# Substitutions in a minibinder against a peptidase inhibitor of family I36

The target is a family I36 peptidase inhibitor from Actinoplanes campanulatus, possibly a single domain of it.

Target sequence: MAAVVGVSSPAFAIHQPDPFSCSWNRTFGSGDFLWLKILQTNPSAPWTPLCFVDAGSAWDLNVRSVVGLHTGNNAGIIGSDTVLWAFPKWHDDFTNYGTVRHLTIYS

Starting binder: NEEEEKEAELEAHKKLLEEVAERLGFDIEDAKAEIEEYVEARRNGNPSYTFPYRRKKKKEEEEEEQ

This is the structural model for those sequences.
Amino acid sequence: MAAVVGVSSPAFAIHQPDPFSCSWNRTFGSGDFLWLKILQTNPSAPWTPLCFVDAGSAWDLNVRSVVGLHTGNNAGIIGSDTVLWAFPKWHDDFTNYGTVRHLTIYS
Amino acid sequence: NEEEEKEAELEAHKKLLEEVAERLGFDIEDAKAEIEEYVEARRNGNPSYTFPYRRKKKKEEEEEEQ
């Protein structure tokens, strides 16, 4: 039996880039990625970024302890257990979102 | 053509906000007026208007009496 491997392609959904790319974008880049600000209990850093890139909708997220949002060059929707909000580009806040369940980035 | 693309985009964003609200258990009736206000601001070219924060409200009502 021969398997035909289709090359699938690349419709891209919203996803999390690796931590190095996330850190680079925040520290040395333009800051155009979106990131959630995740509360840390380690005293050396009060929070760390969790980045998302590319348009699409992420359902069924379970990102806990979100204490802020940086949207970069992205508009979209964030939904948590307590907040539903359509955010603009270039927004940065320290709002307690709690556990984020949904994120959309518009094209 | 440009008007049609803009209206399609607005409708897609409205639908998605409503779907997120519904699936996450926010009170959709309460959200609808604010979603319409947001869509109208976007239609009028106000990119800085944002849908305000909304606390989650469950419909406590019902026991399943269908």

Every structure and effect described here comes from computational prediction, and none is measured.

## P47E+F51L+Y53K

This mutant is predicted to strengthen binding and replaces the starting design as the running best. All three positions lie in a binder loop. Y53 only grazes the target, whereas K53 lies against target V83, W85, T95 and Y97 and forms a salt bridge with D93. Binder L51 keeps the backbone hydrogen bond to target W85 but loses the phenylalanine's packing, and E47 remains peripheral. Lysine is the likeliest contributor, though it is not tested alone.

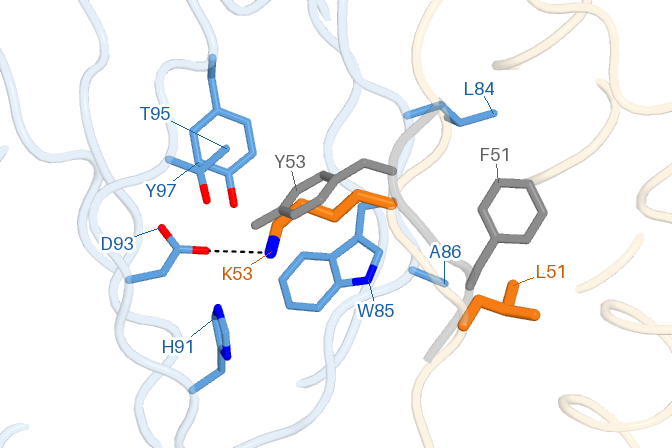
Y53K and F51L near target W85, D93 and Y97, with old side chains gray, new ones orange and target residues blue. Each close-up shows one of several predicted models, with close polar atoms joined by dashes; the text goes by what most predictions agree on, which may be fewer bonds.

## A8V+K53E

The result is a large predicted loss. Glutamate at binder position 53 gives up the salt bridge and packing, and binder R54 loses its backbone hydrogen bond to target L84. Position 8 has no steady contact, so an acid placed near the target's acidic D93 is the probable cause.

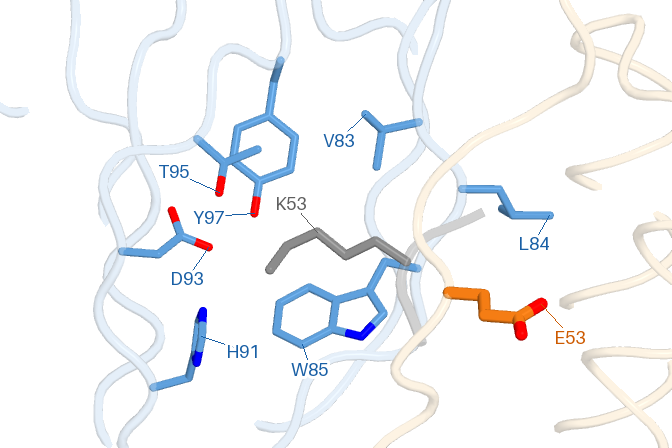
K53E with target V83, W85, D93 and Y97.

## H13F+F26Y+S48D

Predicted binding is essentially unchanged, and the running best stays. Binder F13 adds contacts with target I77 and A86, while Y26 keeps the ring's packing and adds hydrogen bonds to the target backbone at S80, T82 and V83. D48 has no steady partner. Binder Y38 and R42 lose packing, which may offset the additions.

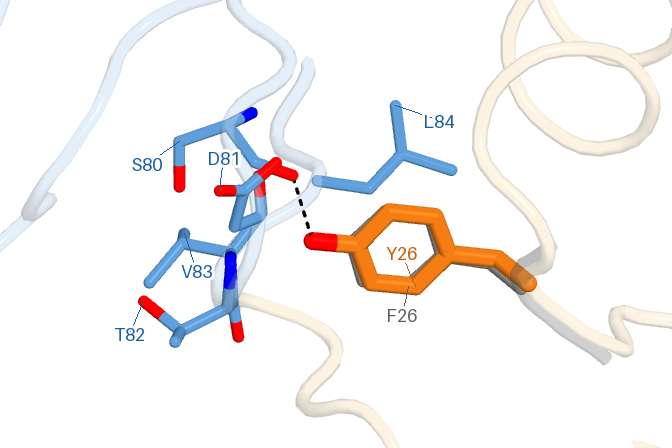
F26Y beside target S80 through L84.

## L16S+R23K+R55F

These substitutions are predicted to weaken binding greatly. L16, on the binder's first helix, rests against target W59, I77 and T104, but serine only brushes I77. Binder K23 and F55 keep their predecessors' partners, target W59 and V83. Shrinking a hydrophobic anchor probably matters most, although binder K56 also loses contacts with target D81 and T82.

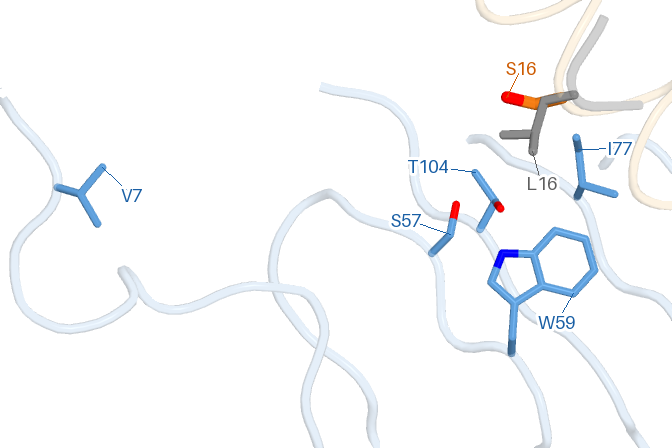
L16S with target W59, I77 and T104.

## A21M+R23F+R42L

A large predicted loss follows. Binder M21 now presses on target L84 and F23 still meets W59, but binder E19 and V20 lose packing against W59 and L84, respectively. On the binder's second helix, L42 lacks the arginine's contact with target Y106. The added hydrophobic bulk may displace existing contacts, but no single substitution can be blamed.

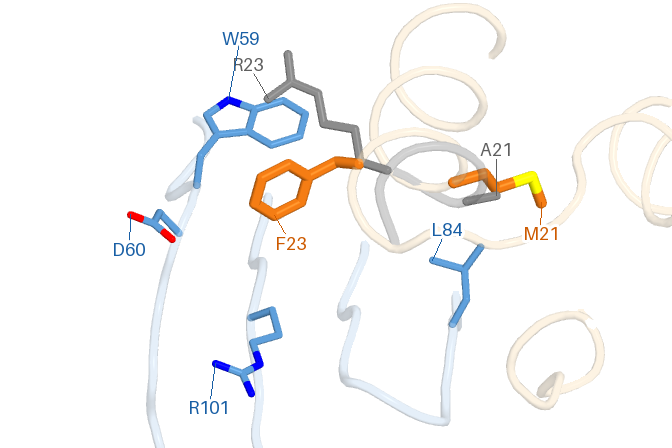
R23F and A21M near target W59 and L84.

## A21G+R55K

This pair is predicted to weaken binding. Binder R55 lies against target V83, whereas lysine only skims T82. Position 21 makes marginal contact either way, but glycine tends to destabilize helices, which might explain why neighboring V20 loses target I77.

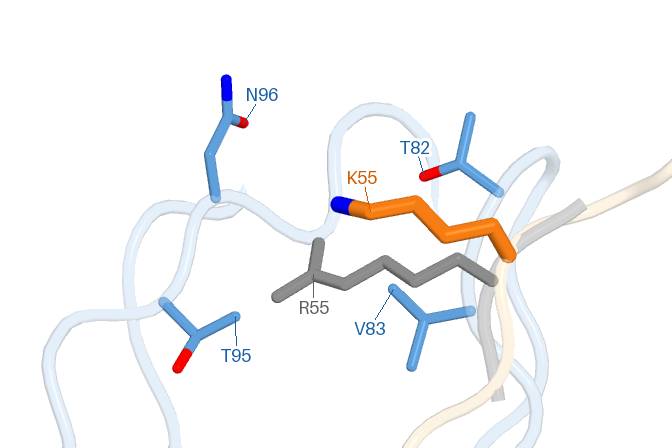
R55K with target T82 and V83.

## Y38V+S48F

The mutant shows a large predicted loss. In the running best, binder Y38 sits against target A86 and hydrogen-bonds to Y106, and valine appears too short to do either. Binder F48 offers only glancing contact with target P88 and K89, while binder K53 loses some of its packing.

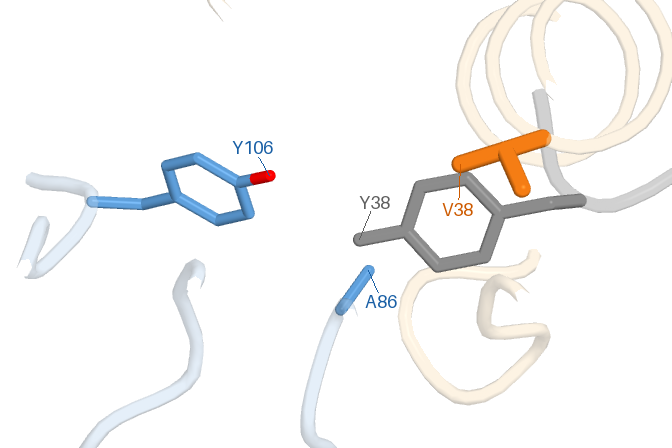
Y38V with target A86 and Y106.

## H13R+Y38F+K53Y

Together these give a predicted loss. Binder R13 still meets target Y106. F38 keeps its contact with target A86 but has no hydroxyl to bond with Y106. Binder Y53 settles on target L84, giving up the salt bridge and the lysine's wider packing. Either missing polar interaction could contribute.

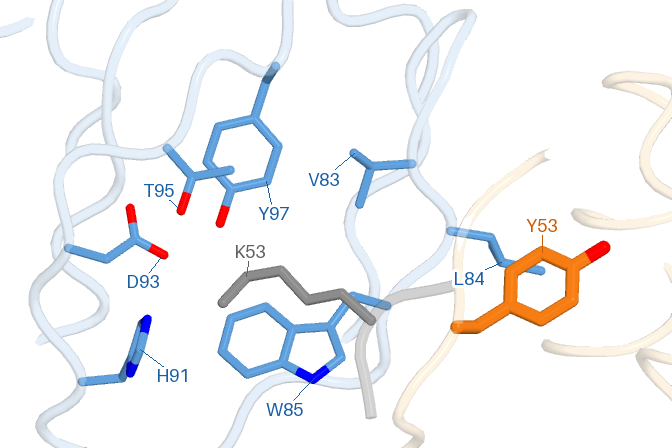
K53Y among target L84, W85, D93 and Y97.

## H13F+L16A+L51F

Binding is predicted to weaken sharply. Binder F13 reaches target I77 and A86, and F51 regains packing against W85 and A86, but A16 loses the leucine's hold on W59, I77 and T104. H13F appeared earlier in a neutral mutant, and both small residues at position 16 accompany large losses, so L16A is the leading suspect.

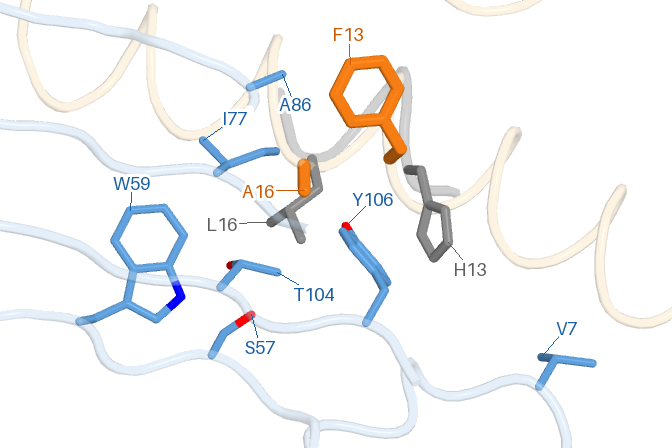
H13F and L16A with target W59, I77, A86, T104 and Y106.

## E19L+P52V

Here the outcome is a predicted loss. Binder L19 contacts target W59 as glutamate did, and position 52 stays at the margin. However, binder L51 loses its backbone hydrogen bond to target W85, and K53 loses its salt bridge. Proline restricts the backbone, so it may hold these neighbors in position.

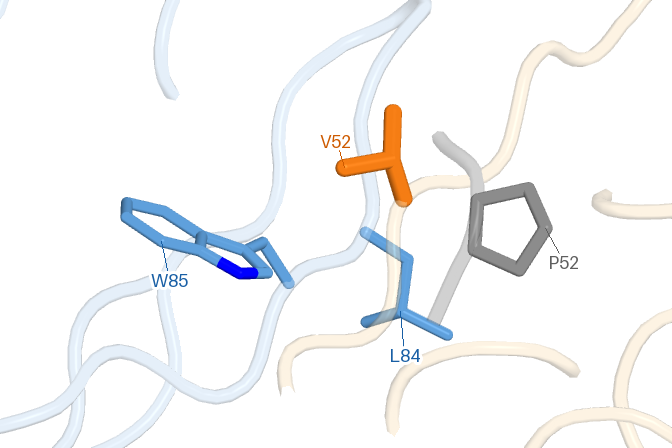
P52V near target L84 and W85, with the old binder superimposed on the new pose.

## E5I+K53Q

The two substitutions are predicted to weaken binding. Binder position 5 has no steady target contact before or after. Q53 is uncharged, cannot form the salt bridge to target D93, and only grazes V83 and T95. The loss is milder than in the glutamate mutant, consistent with a site that prefers positive charge and disfavors negative charge.

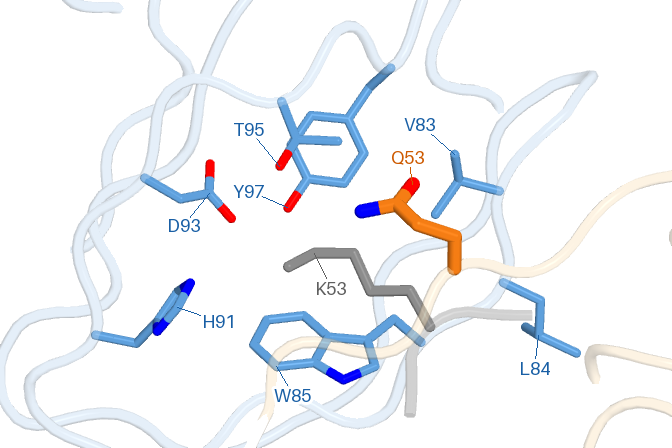
K53Q with target V83, D93 and T95.

## F26T+Y49V

This mutant brings a large predicted loss. Its placement on the target is too uncertain for new contacts to be read. In the running best, binder F26 covers target T82, V83 and L84, while Y49 has no steady partner. Removing the ring at 26 is the more direct explanation, though Y49 could support the binder's own structure.

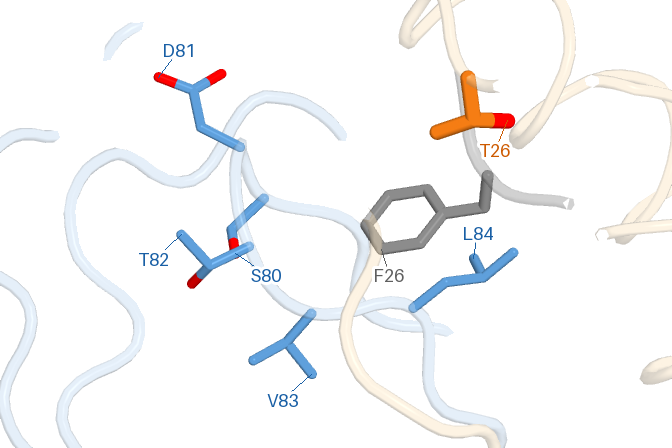
F26T beside target T82, V83 and L84.

## R42I+K56Y

Much weaker binding is predicted. Binder I42 no longer reaches target Y106. Binder K56 lies against target D81 and hydrogen-bonds to the backbone of D81 and T82, but tyrosine trades this for contact with V83. The backbone bond between binder R54 and target L84 also disappears, suggesting that the loop's pairing with the target is disturbed.

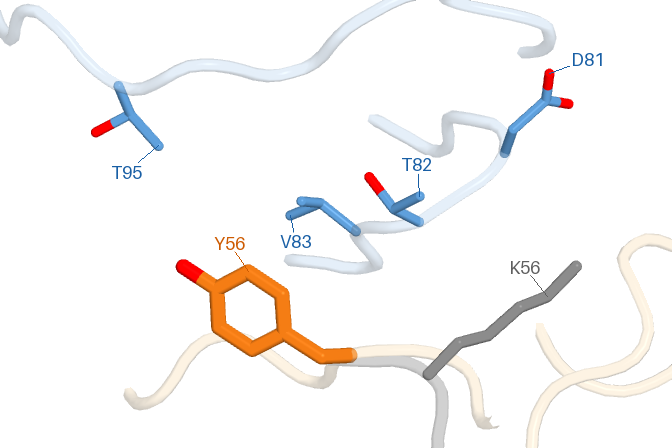
K56Y with target D81, T82 and V83.

## S48T+T50I

The pair produces a predicted loss. Binder position 48 remains without a steady partner, and position 50 exchanges contact with target P88 for W85. Binder K53 loses packing against target T95 and Y97, and R42 loses Y106. The loop may shift, but the local contacts do not clearly explain the result.

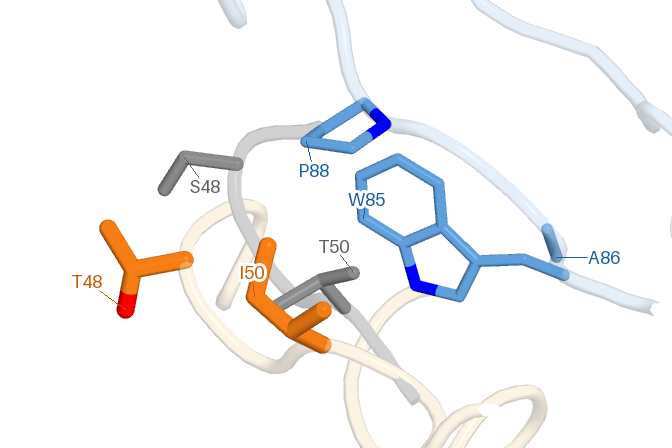
T50I and S48T near target W85, A86 and P88.

## E9K+V20Q

These changes are predicted to weaken binding substantially, and the complex cannot be modelled reliably. In the running best, binder V20 nestles among target W59, I77, L84 and H102, whereas E9 only brushes S107. A longer, polar glutamine probably fits this largely hydrophobic patch poorly, although the charge reversal at 9 may contribute.

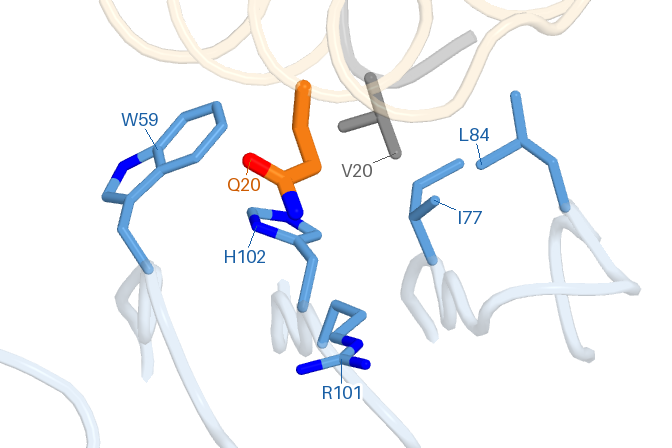
V20Q among target W59, I77, L84 and H102.

## H13I+L51F

The mutant yields a large predicted gain and becomes the running best. Binder I13 meets target Y106 as histidine did, but with a nonpolar surface. F51 keeps the backbone hydrogen bond to target W85 and restores ring packing against W85 and A86. Binder T50 gains a hydrogen bond to the target's A86 backbone, and R54 now leans on L84, though some packing is lost elsewhere.

Neither substitution is isolated. L51F also appeared in the L16A mutant, where losing the leucine may have masked a benefit.

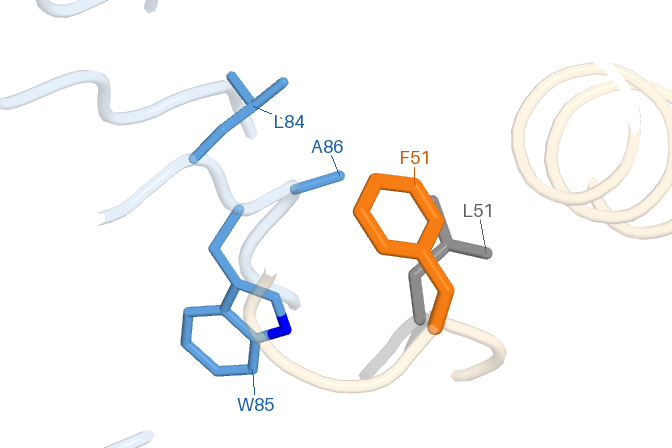
L51F with target L84, W85 and A86.

## V39I+T50Q

Against the new running best, this is a large predicted loss. Binder position 39 has no steady target contact. Q50 moves to target P88, giving up the threonine's packing on W85 and its hydrogen bond to the A86 backbone, while binder K53 loses packing too. A short hydroxyl-bearing side chain may fit this spot best.

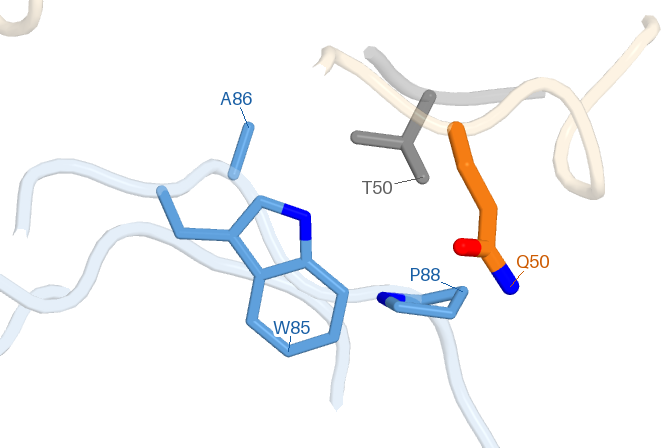
T50Q with target W85, A86 and P88.

## The resulting design

The best design overall is the H13I+L51F mutant. It differs from the start by H13I+P47E+Y53K, since position 51 has returned to phenylalanine. Its interface is modelled with confidence, and it is predicted to bind much more strongly than the starting design.

Final binder: NEEEEKEAELEAIKKLLEEVAERLGFDIEDAKAEIEEYVEARRNGNESYTFPKRRKKKKEEEEEEQ

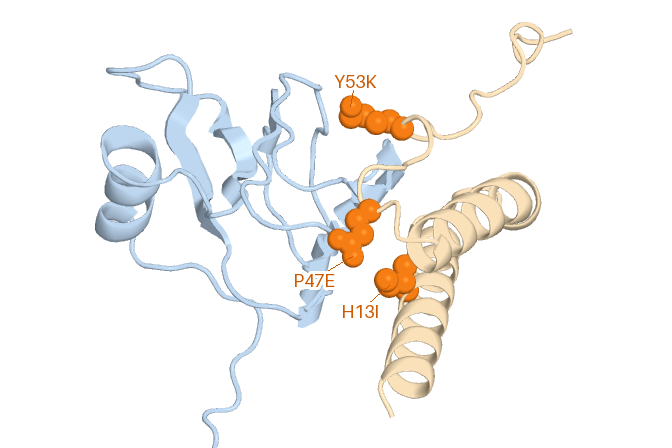
The final complex, with the target pale blue, the binder pale orange and side chains that differ from the start as orange spheres.

## What this target wants from a binder

Because substitutions come in groups, each preference is an inference. On the first helix, the predictions favor leucine at binder position 16 and valine at 20, covering the target's hydrophobic surface around W59. Isoleucine at 13 suits target Y106, which the second helix also meets through binder Y38 and R42. Binder position 26 appears to need an aromatic ring over target T82 to L84, with tyrosine apparently tolerated.

In the binder loop, the predictions favor threonine at 50 and phenylalanine at 51 against target W85 and A86, proline at 52, and lysine at 53 to pair with target D93. Binder R54, R55 and K56 continue the contact along target L84 to D81, partly through backbone hydrogen bonds.

The predictions disfavor small residues at binder position 16, a polar one at 20, removal of the rings at 26 or 38, an acid at 53, and changes that disturb the loop's backbone bonds to the target.